Designing a minibinder against a bacterial enoyl-CoA hydratase

The binder covers a patch of strands and adjoining loops on a bacterial enoyl-CoA hydratase, a surface that mixes charged, polar and nonpolar side chains. It is 93 residues long and meets this patch with two helices.

Target sequence: MPTTVEDVDGLHGLLGHQLQCSEWFDITQDRVNTFADATDDHQWIHVDVERANTESPYGGPIAHGYLTLSLLSAMFLQVLTVRQASMAVNYGLNKVRFPAPVPVGSKVRLSAELITVEDIAGGIQIVVRAIVHCTAVDKPVCVAEPVFRFYR

Starting binder: GNRDELRELRRRIQRRKQRVAQALNRLYREYEEIDEAQDELEENMDEDDPEARRLKRALEKLEEEVRRKIRRAHRLYDILDAMEKEVERRQQQ

Modelled complex:
Amino acid sequence: MPTTVEDVDGLHGLLGHQLQCSEWFDITQDRVNTFADATDDHQWIHVDVERANTESPYGGPIAHGYLTLSLLSAMFLQVLTVRQASMAVNYGLNKVRFPAPVPVGSKVRLSAELITVEDIAGGIQIVVRAIVHCTAVDKPVCVAEPVFRFYR
Amino acid sequence: GNRDELRELRRRIQRRKQRVAQALNRLYREYEEIDEAQDELEENMDEDDPEARRLKRALEKLEEEVRRKIRRAHRLYDILDAMEKEVERRQQQ
Repeated sequence: MPTTVEDVDGLHGLLGHQLQCSEWFDITQDRVNTFADATDDHQWIHVDVERANTESPYGGPIAHGYLTLSLLSAMFLQVLTVRQASMAVNYGLNKVRFPAPVPVGSKVRLSAELITVEDIAGGIQIVVRAIVHCTAVDKPVCVAEPVFRFYR
Repeated sequence: GNRDELRELRRRIQRRKQRVAQALNRLYREYEEIDEAQDELEENMDEDDPEARRLKRALEKLEEEVRRKIRRAHRLYDILDAMEKEVERRQQQ
């Protein structure tokens, strides 16, 4: 169950708080192909399964790094709920790294901690230390600091 | 009471899940520190230096240990999550 605050001001109590992990998200070939279509990135290492299985240094198709990054919002919705926010905004990112590839057929999961909680006009801005783990790899597959804003 | 016992059990599982999530956060920070140390070694030390080779192997060993701990922590989290879902199912009966 997600950590829940009743209103935006409750976010102050979560500074430094380690949130529960998200559920595992399946990284299927269908998901990767859909992302490729949406972004016009059809590099063979992502979408050409037969070639990736025989020629790729990764031993099979892998997800785009940006697909993993793009899933952060969906994963974060599973770990934090702000009930009385009028609006939540994906405001930005401080930094992002992709330390390891995500093989197609694996699953990914978010581990998150609020590292900054700041008042802004009409709401609160948070910075999250987000680490995405993968079932096929013992390293993080994405390390990021997303910036979210929640308005009253 | 049986309902009070299920409620307390669920809370205990949730607290343990949070502690495992905290451990994962620490392990990922340790991984990041090792990765940074590996980068500094590659940038600043001569590959032919035996001391550099020993340090490189030591960092690789530490990285392997941290990765094993991360894997174990995720397995424990999954077990606790399954237990919580089972308790929730029983509470609905």

All structures and outcomes here are computed by a model, and no binding has been measured. Each variant is made from the best design so far, the incumbent, and compared with it. Mutations always refer to the binder.

1. Q: What does p.Tyr31Trp, in helix 1, do?

A: Predicted affinity increases, and this variant becomes the incumbent. The tyrosine lies against target Lys139 and Pro140, whereas tryptophan lies against Asp138 and Lys139. Binder Tyr28 also gains a hydrogen bond to the backbone of target Asp138. The broader ring may cover this loop more effectively.

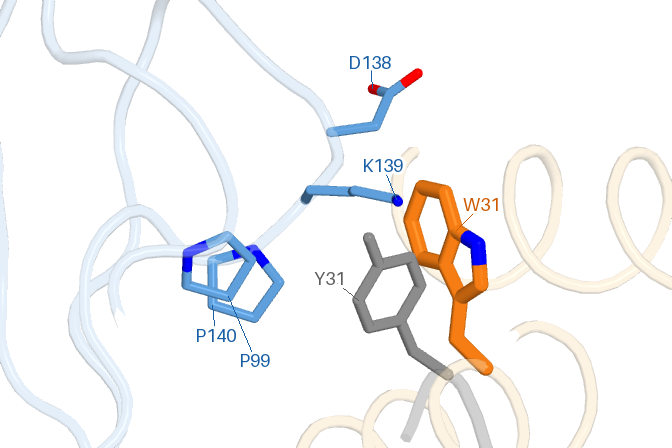
Position 31 in p.Tyr31Trp with target Pro99, Asp138, Lys139 and Pro140, showing the old side chain in gray, the new in orange and the target in blue. Dashes in these pictures mark polar contacts in a single prediction; the text counts only contacts that most of the models share.

2. Q: How does p.Arg67Phe, in helix 2, fare?

A: It is a better predicted binder and takes over as incumbent. Arginine's salt bridge to target Asp138 gives way to packing against Asp138 and Lys139, whose side-chain carbons may suit a nonpolar neighbor. Binder Trp31 trades target Asp138 for Pro99 and Pro140, and binder Tyr28 loses its new backbone hydrogen bond.

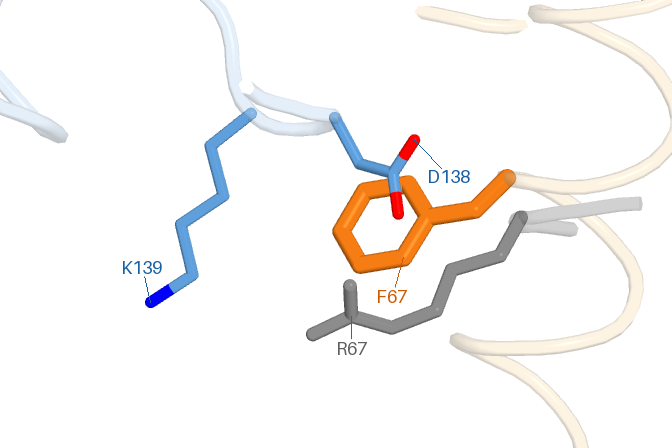
The p.Arg67Phe site beside target Asp138 and Lys139.

3. Q: What follows from p.Arg29Tyr, in helix 1?

A: Predicted affinity is about the same, so the incumbent stays. Arginine forms a salt bridge with target Glu113 but sits near the like charge of target Arg129. Tyrosine hydrogen-bonds to Glu113 and still touches Arg129. Losing an attraction and a repulsion together may even out.

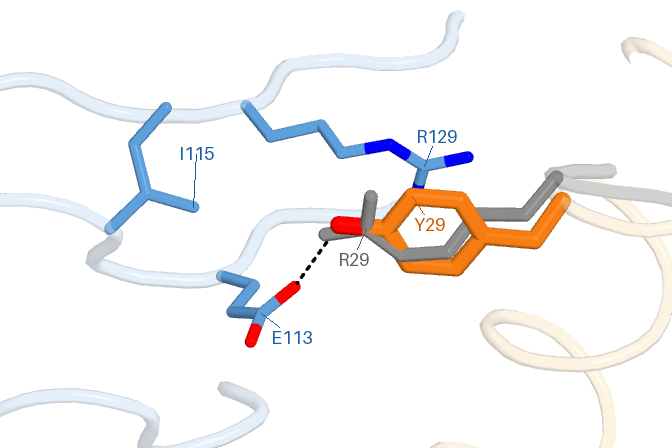
The p.Arg29Tyr site with target Glu113, Ile115 and Arg129.

4. Q: What is the effect of p.Gln22Arg, in helix 1?

A: Predicted affinity holds steady, and the mutation is not kept. Both side chains rest against target Gln18, and the added charge finds no partner.

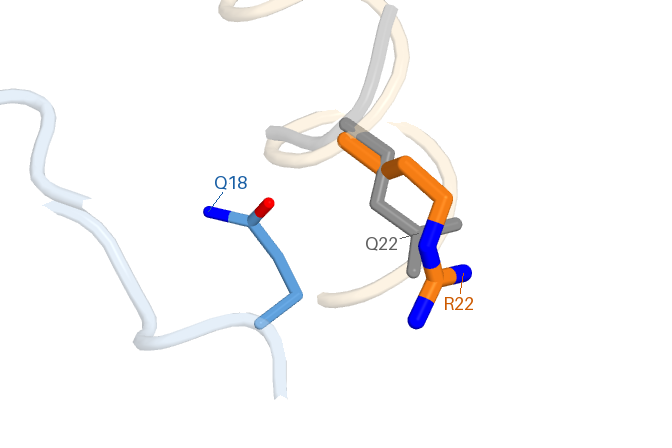
The p.Gln22Arg site next to target Gln18.

5. Q: What happens with p.Arg71Tyr, in helix 2?

A: Predicted affinity falls sharply, and the incumbent stands. Tyrosine touches target Val137 and Asp138 but cannot reproduce arginine's salt bridge to Asp138. The binder shifts, and its Tyr28 loses target His133 and Pro140. The bridge probably helps hold the helices in place.

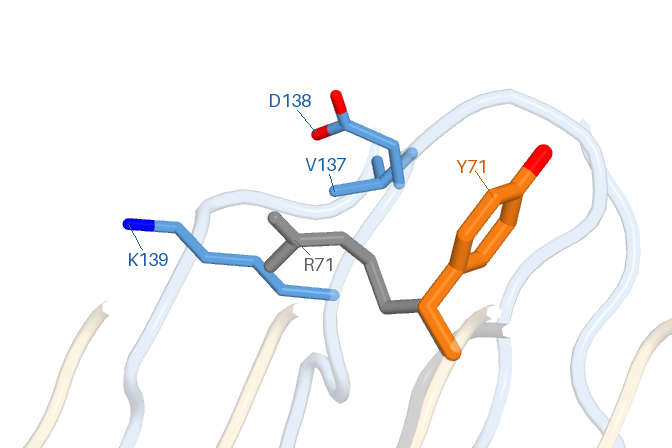
The p.Arg71Tyr site with target Val137, Asp138 and Lys139, the earlier binder superimposed on the variant's pose.

6. Q: How do p.Ala21Asp and p.Gln22Ile, both in helix 1, fare together?

A: The variant is a much poorer predicted binder and is dropped. Aspartate keeps alanine's contact with target Gln18, but isoleucine only grazes that residue, which glutamine packs against. Binder Asn25 loses a hydrogen bond to target Arg129. Crowding a charge against the loop may be costly, though neither mutation is tested alone.

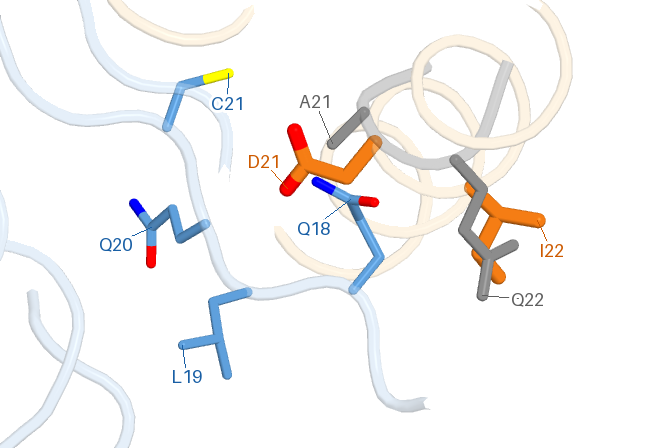
The p.Ala21Asp and p.Gln22Ile sites along target Gln18, Leu19, Gln20 and Cys21.

7. Q: What does p.Phe67Met do in helix 2?

A: Predicted affinity decreases, so phenylalanine stays. Methionine touches the same target residues, Asp138 and Lys139, while binder Tyr28 loses target His133 and binder Trp31 loses target Lys139. A slender, flexible side chain may pack less firmly, but the contacts do not settle the cause.

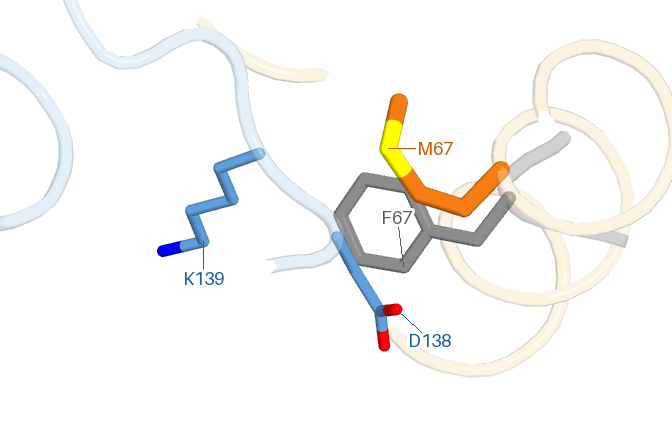
The p.Phe67Met site beside target Asp138 and Lys139.

8. Q: What comes of p.Arg10Glu, early in helix 1?

A: There is no appreciable change in predicted affinity, and the incumbent remains. Arginine only brushes target Met1, and glutamate has no lasting contact. The position seems too peripheral for its charge to matter.

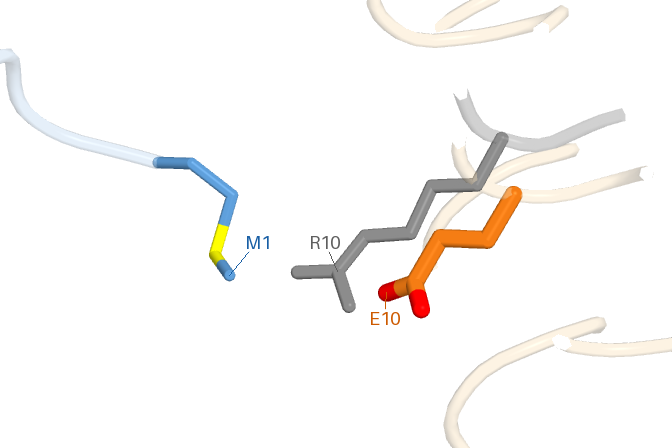
The p.Arg10Glu site and target Met1.

9. Q: How does p.Tyr28Lys, in helix 1, turn out?

A: Predicted affinity falls steeply, and the variant is discarded. Tyrosine nestles against target Ile131, His133 and Pro140 and hydrogen-bonds to His133. With lysine, the model cannot place the binder reliably, so no new contacts can be described. A charged chain is probably a poor substitute for a ring on this largely nonpolar spot.

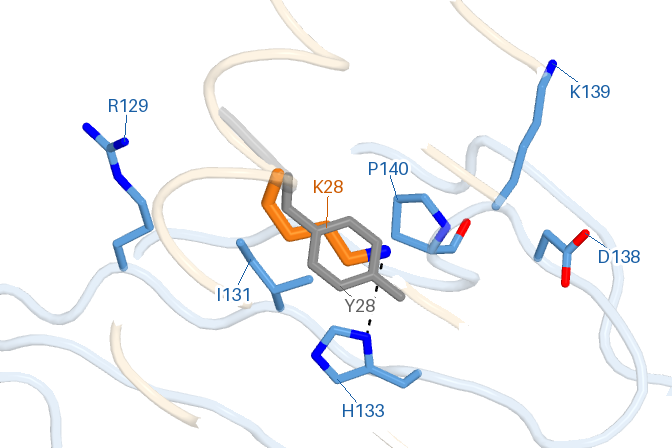
The p.Tyr28Lys site with target Arg129, Ile131, His133, Asp138, Lys139 and Pro140.

10. Q: What is the result of p.Lys17Glu, in helix 1?

A: Predicted affinity stays roughly level, and the mutation is not carried forward. Lysine leans on target Gln20, while glutamate hydrogen-bonds to it. This neutral partner appears to accept either charge.

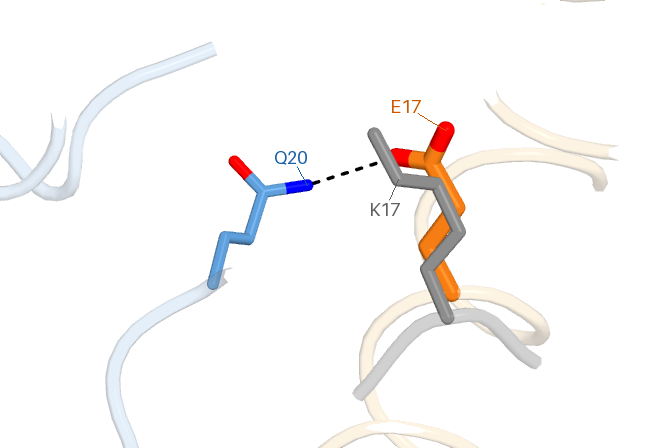
The p.Lys17Glu site next to target Gln20.

11. Q: What do p.Ala21Gln and p.Arg29Trp do together in helix 1?

A: Predicted affinity decreases greatly, leaving the incumbent in place. Where alanine touches target Gln18, glutamine reaches Gln20 and hydrogen-bonds to the Leu19 backbone. Tryptophan replaces the salt bridge to target Glu113 with a hydrogen bond. Between them, binder Asn25 loses its hydrogen bonds to target Glu113 and Arg129. Either bulkier neighbor could be disturbing it.

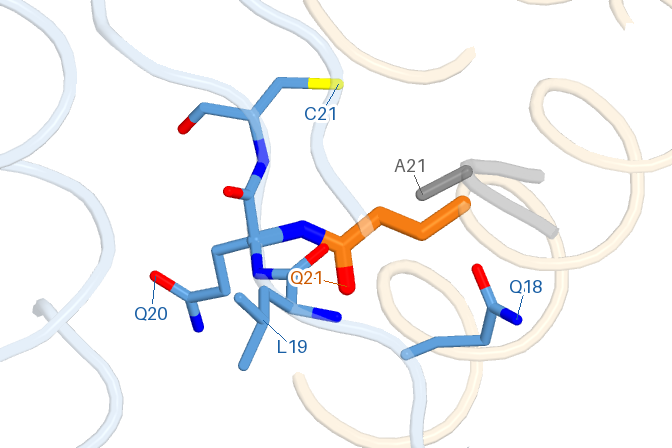
The p.Ala21Gln site along target Gln18, Leu19, Gln20 and Cys21.

12. Q: How does p.Tyr28Trp with p.Asp35Lys, both in helix 1, compare?

A: This is a poorer predicted binder, and neither mutation is kept. Tryptophan retains the packing against target Ile131, His133 and Pro140 but lacks tyrosine's hydrogen bond. Binder Asn25 again loses its bonds to target Glu113 and Arg129. Position 35 has no stable contact either way, which points toward the larger ring without isolating it.

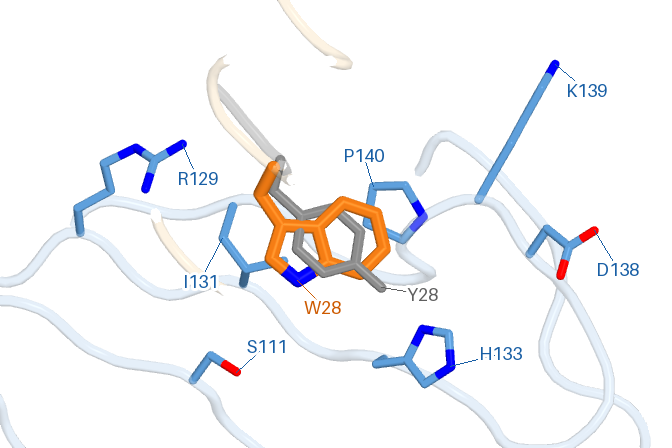
The p.Tyr28Trp site with target Ser111, Arg129, Ile131, His133 and Asp138 to Pro140.

13. Q: What happens when p.Gln22Gly joins p.Asn25Lys in helix 1?

A: Predicted affinity falls, and the pair is set aside. Asparagine hydrogen-bonds to target Gln18, Glu113 and Arg129, whereas lysine merely touches Glu113. Glycine swaps side-chain packing against target Gln18 for a backbone hydrogen bond. The reduced contact at 25, or glycine's tendency to loosen helices, could be responsible.

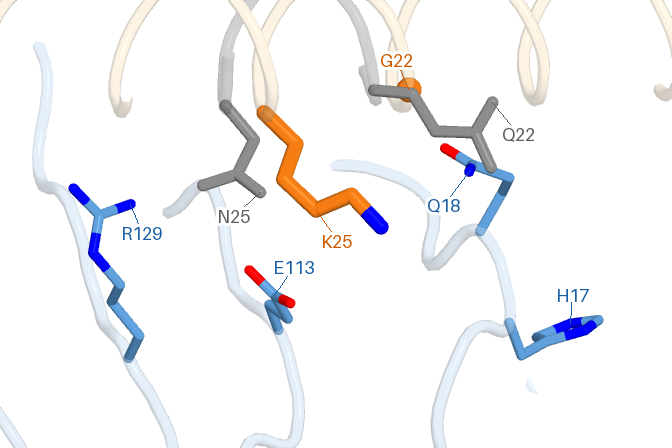
The p.Asn25Lys and p.Gln22Gly sites with target His17, Gln18, Glu113 and Arg129.

14. Q: What does p.Arg29Lys do in helix 1?

A: Predicted affinity is essentially unchanged, and arginine stays. Lysine reproduces both the salt bridge to target Glu113 and the close approach to positively charged target Arg129.

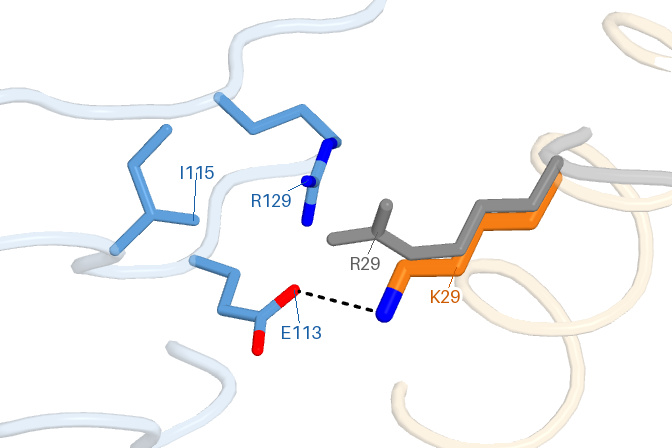
The p.Arg29Lys site with target Glu113, Ile115 and Arg129.

15. Q: What follows from p.Ala21Val with p.Asn25Trp, both in helix 1?

A: Predicted affinity rises, and this variant becomes the incumbent. Valine keeps alanine's contact with target Gln18. Tryptophan gives up asparagine's hydrogen bonds and spreads across target Gln18, Ser111, Ala112, Glu113, Arg129 and Ile131, while binder Tyr28 loses target His133. Broad packing over the strands plausibly outweighs the lost bonds, although valine's share cannot be separated out.

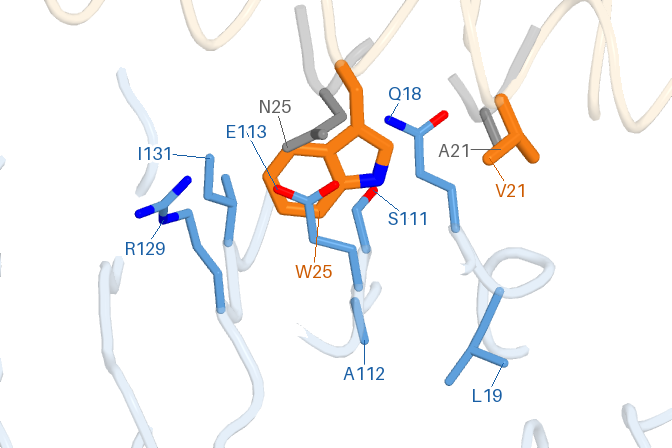
The p.Asn25Trp and p.Ala21Val sites with target Gln18, Leu19, Ser111 to Glu113, Arg129 and Ile131.

16. Q: How does p.Phe67Leu, in helix 2, fare?

A: It is a comparable predicted binder, so phenylalanine is retained. Leucine likewise packs against target Asp138 and Lys139, and binder Glu63 gains a salt bridge to Lys139. A ring seems unnecessary here, and branched leucine may pack more firmly than methionine, though the two are tested in different incumbents.

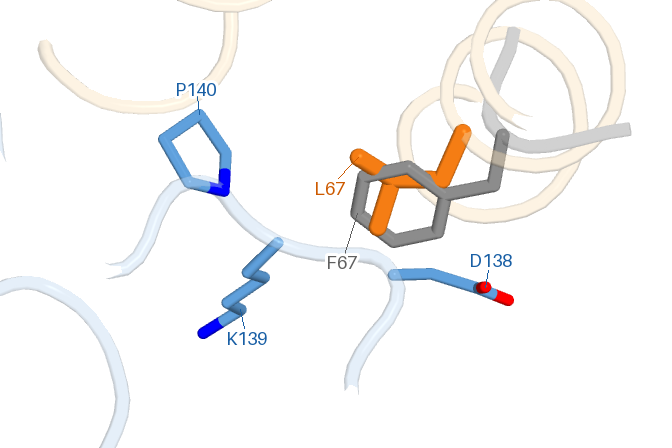
The p.Phe67Leu site with target Asp138, Lys139 and Pro140.

The best design overall is variant 15, which carries p.Ala21Val, p.Asn25Trp, p.Tyr31Trp and p.Arg67Phe. It is a far better predicted binder than the starting design, and its interface is modelled with confidence.

Final binder: GNRDELRELRRRIQRRKQRVVQALWRLYREWEEIDEAQDELEENMDEDDPEARRLKRALEKLEEEVFRKIRRAHRLYDILDAMEKEVERRQQQ

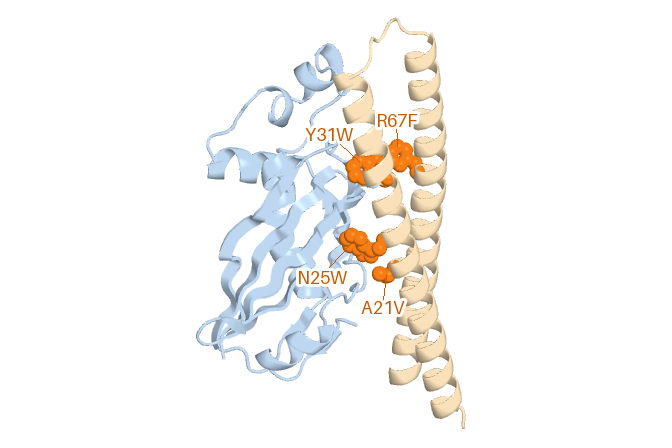
The whole final complex, with the target pale blue, the binder pale orange and side chains that differ from the start as orange spheres.

For this target, the predictions favor a row of aromatic side chains on binder helix 1: Trp25 over the strands, Tyr28 against target Ile131 and Pro140, and Trp31 against target Pro99 and Pro140. On helix 2, they favor phenylalanine or leucine at 67 and a positively charged Arg71 paired with target Asp138. Binder His74, Tyr77 and Asp78 engage target Arg109, and binder Lys85 pairs with target Glu23, but these positions remain untested.

Binder position 29 accepts arginine, lysine or tyrosine, and charge changes at 10, 17 and 22 make little predicted difference. Small, nonpolar residues look safest at 21, though the evidence comes only from paired mutations. The predictions argue most strongly against lysine at 28 and tyrosine at 71, and also against methionine at 67. With less certainty about which mutation is responsible, they disfavor the pairs containing aspartate or glutamine at 21, lysine at 25 or tryptophan at 28.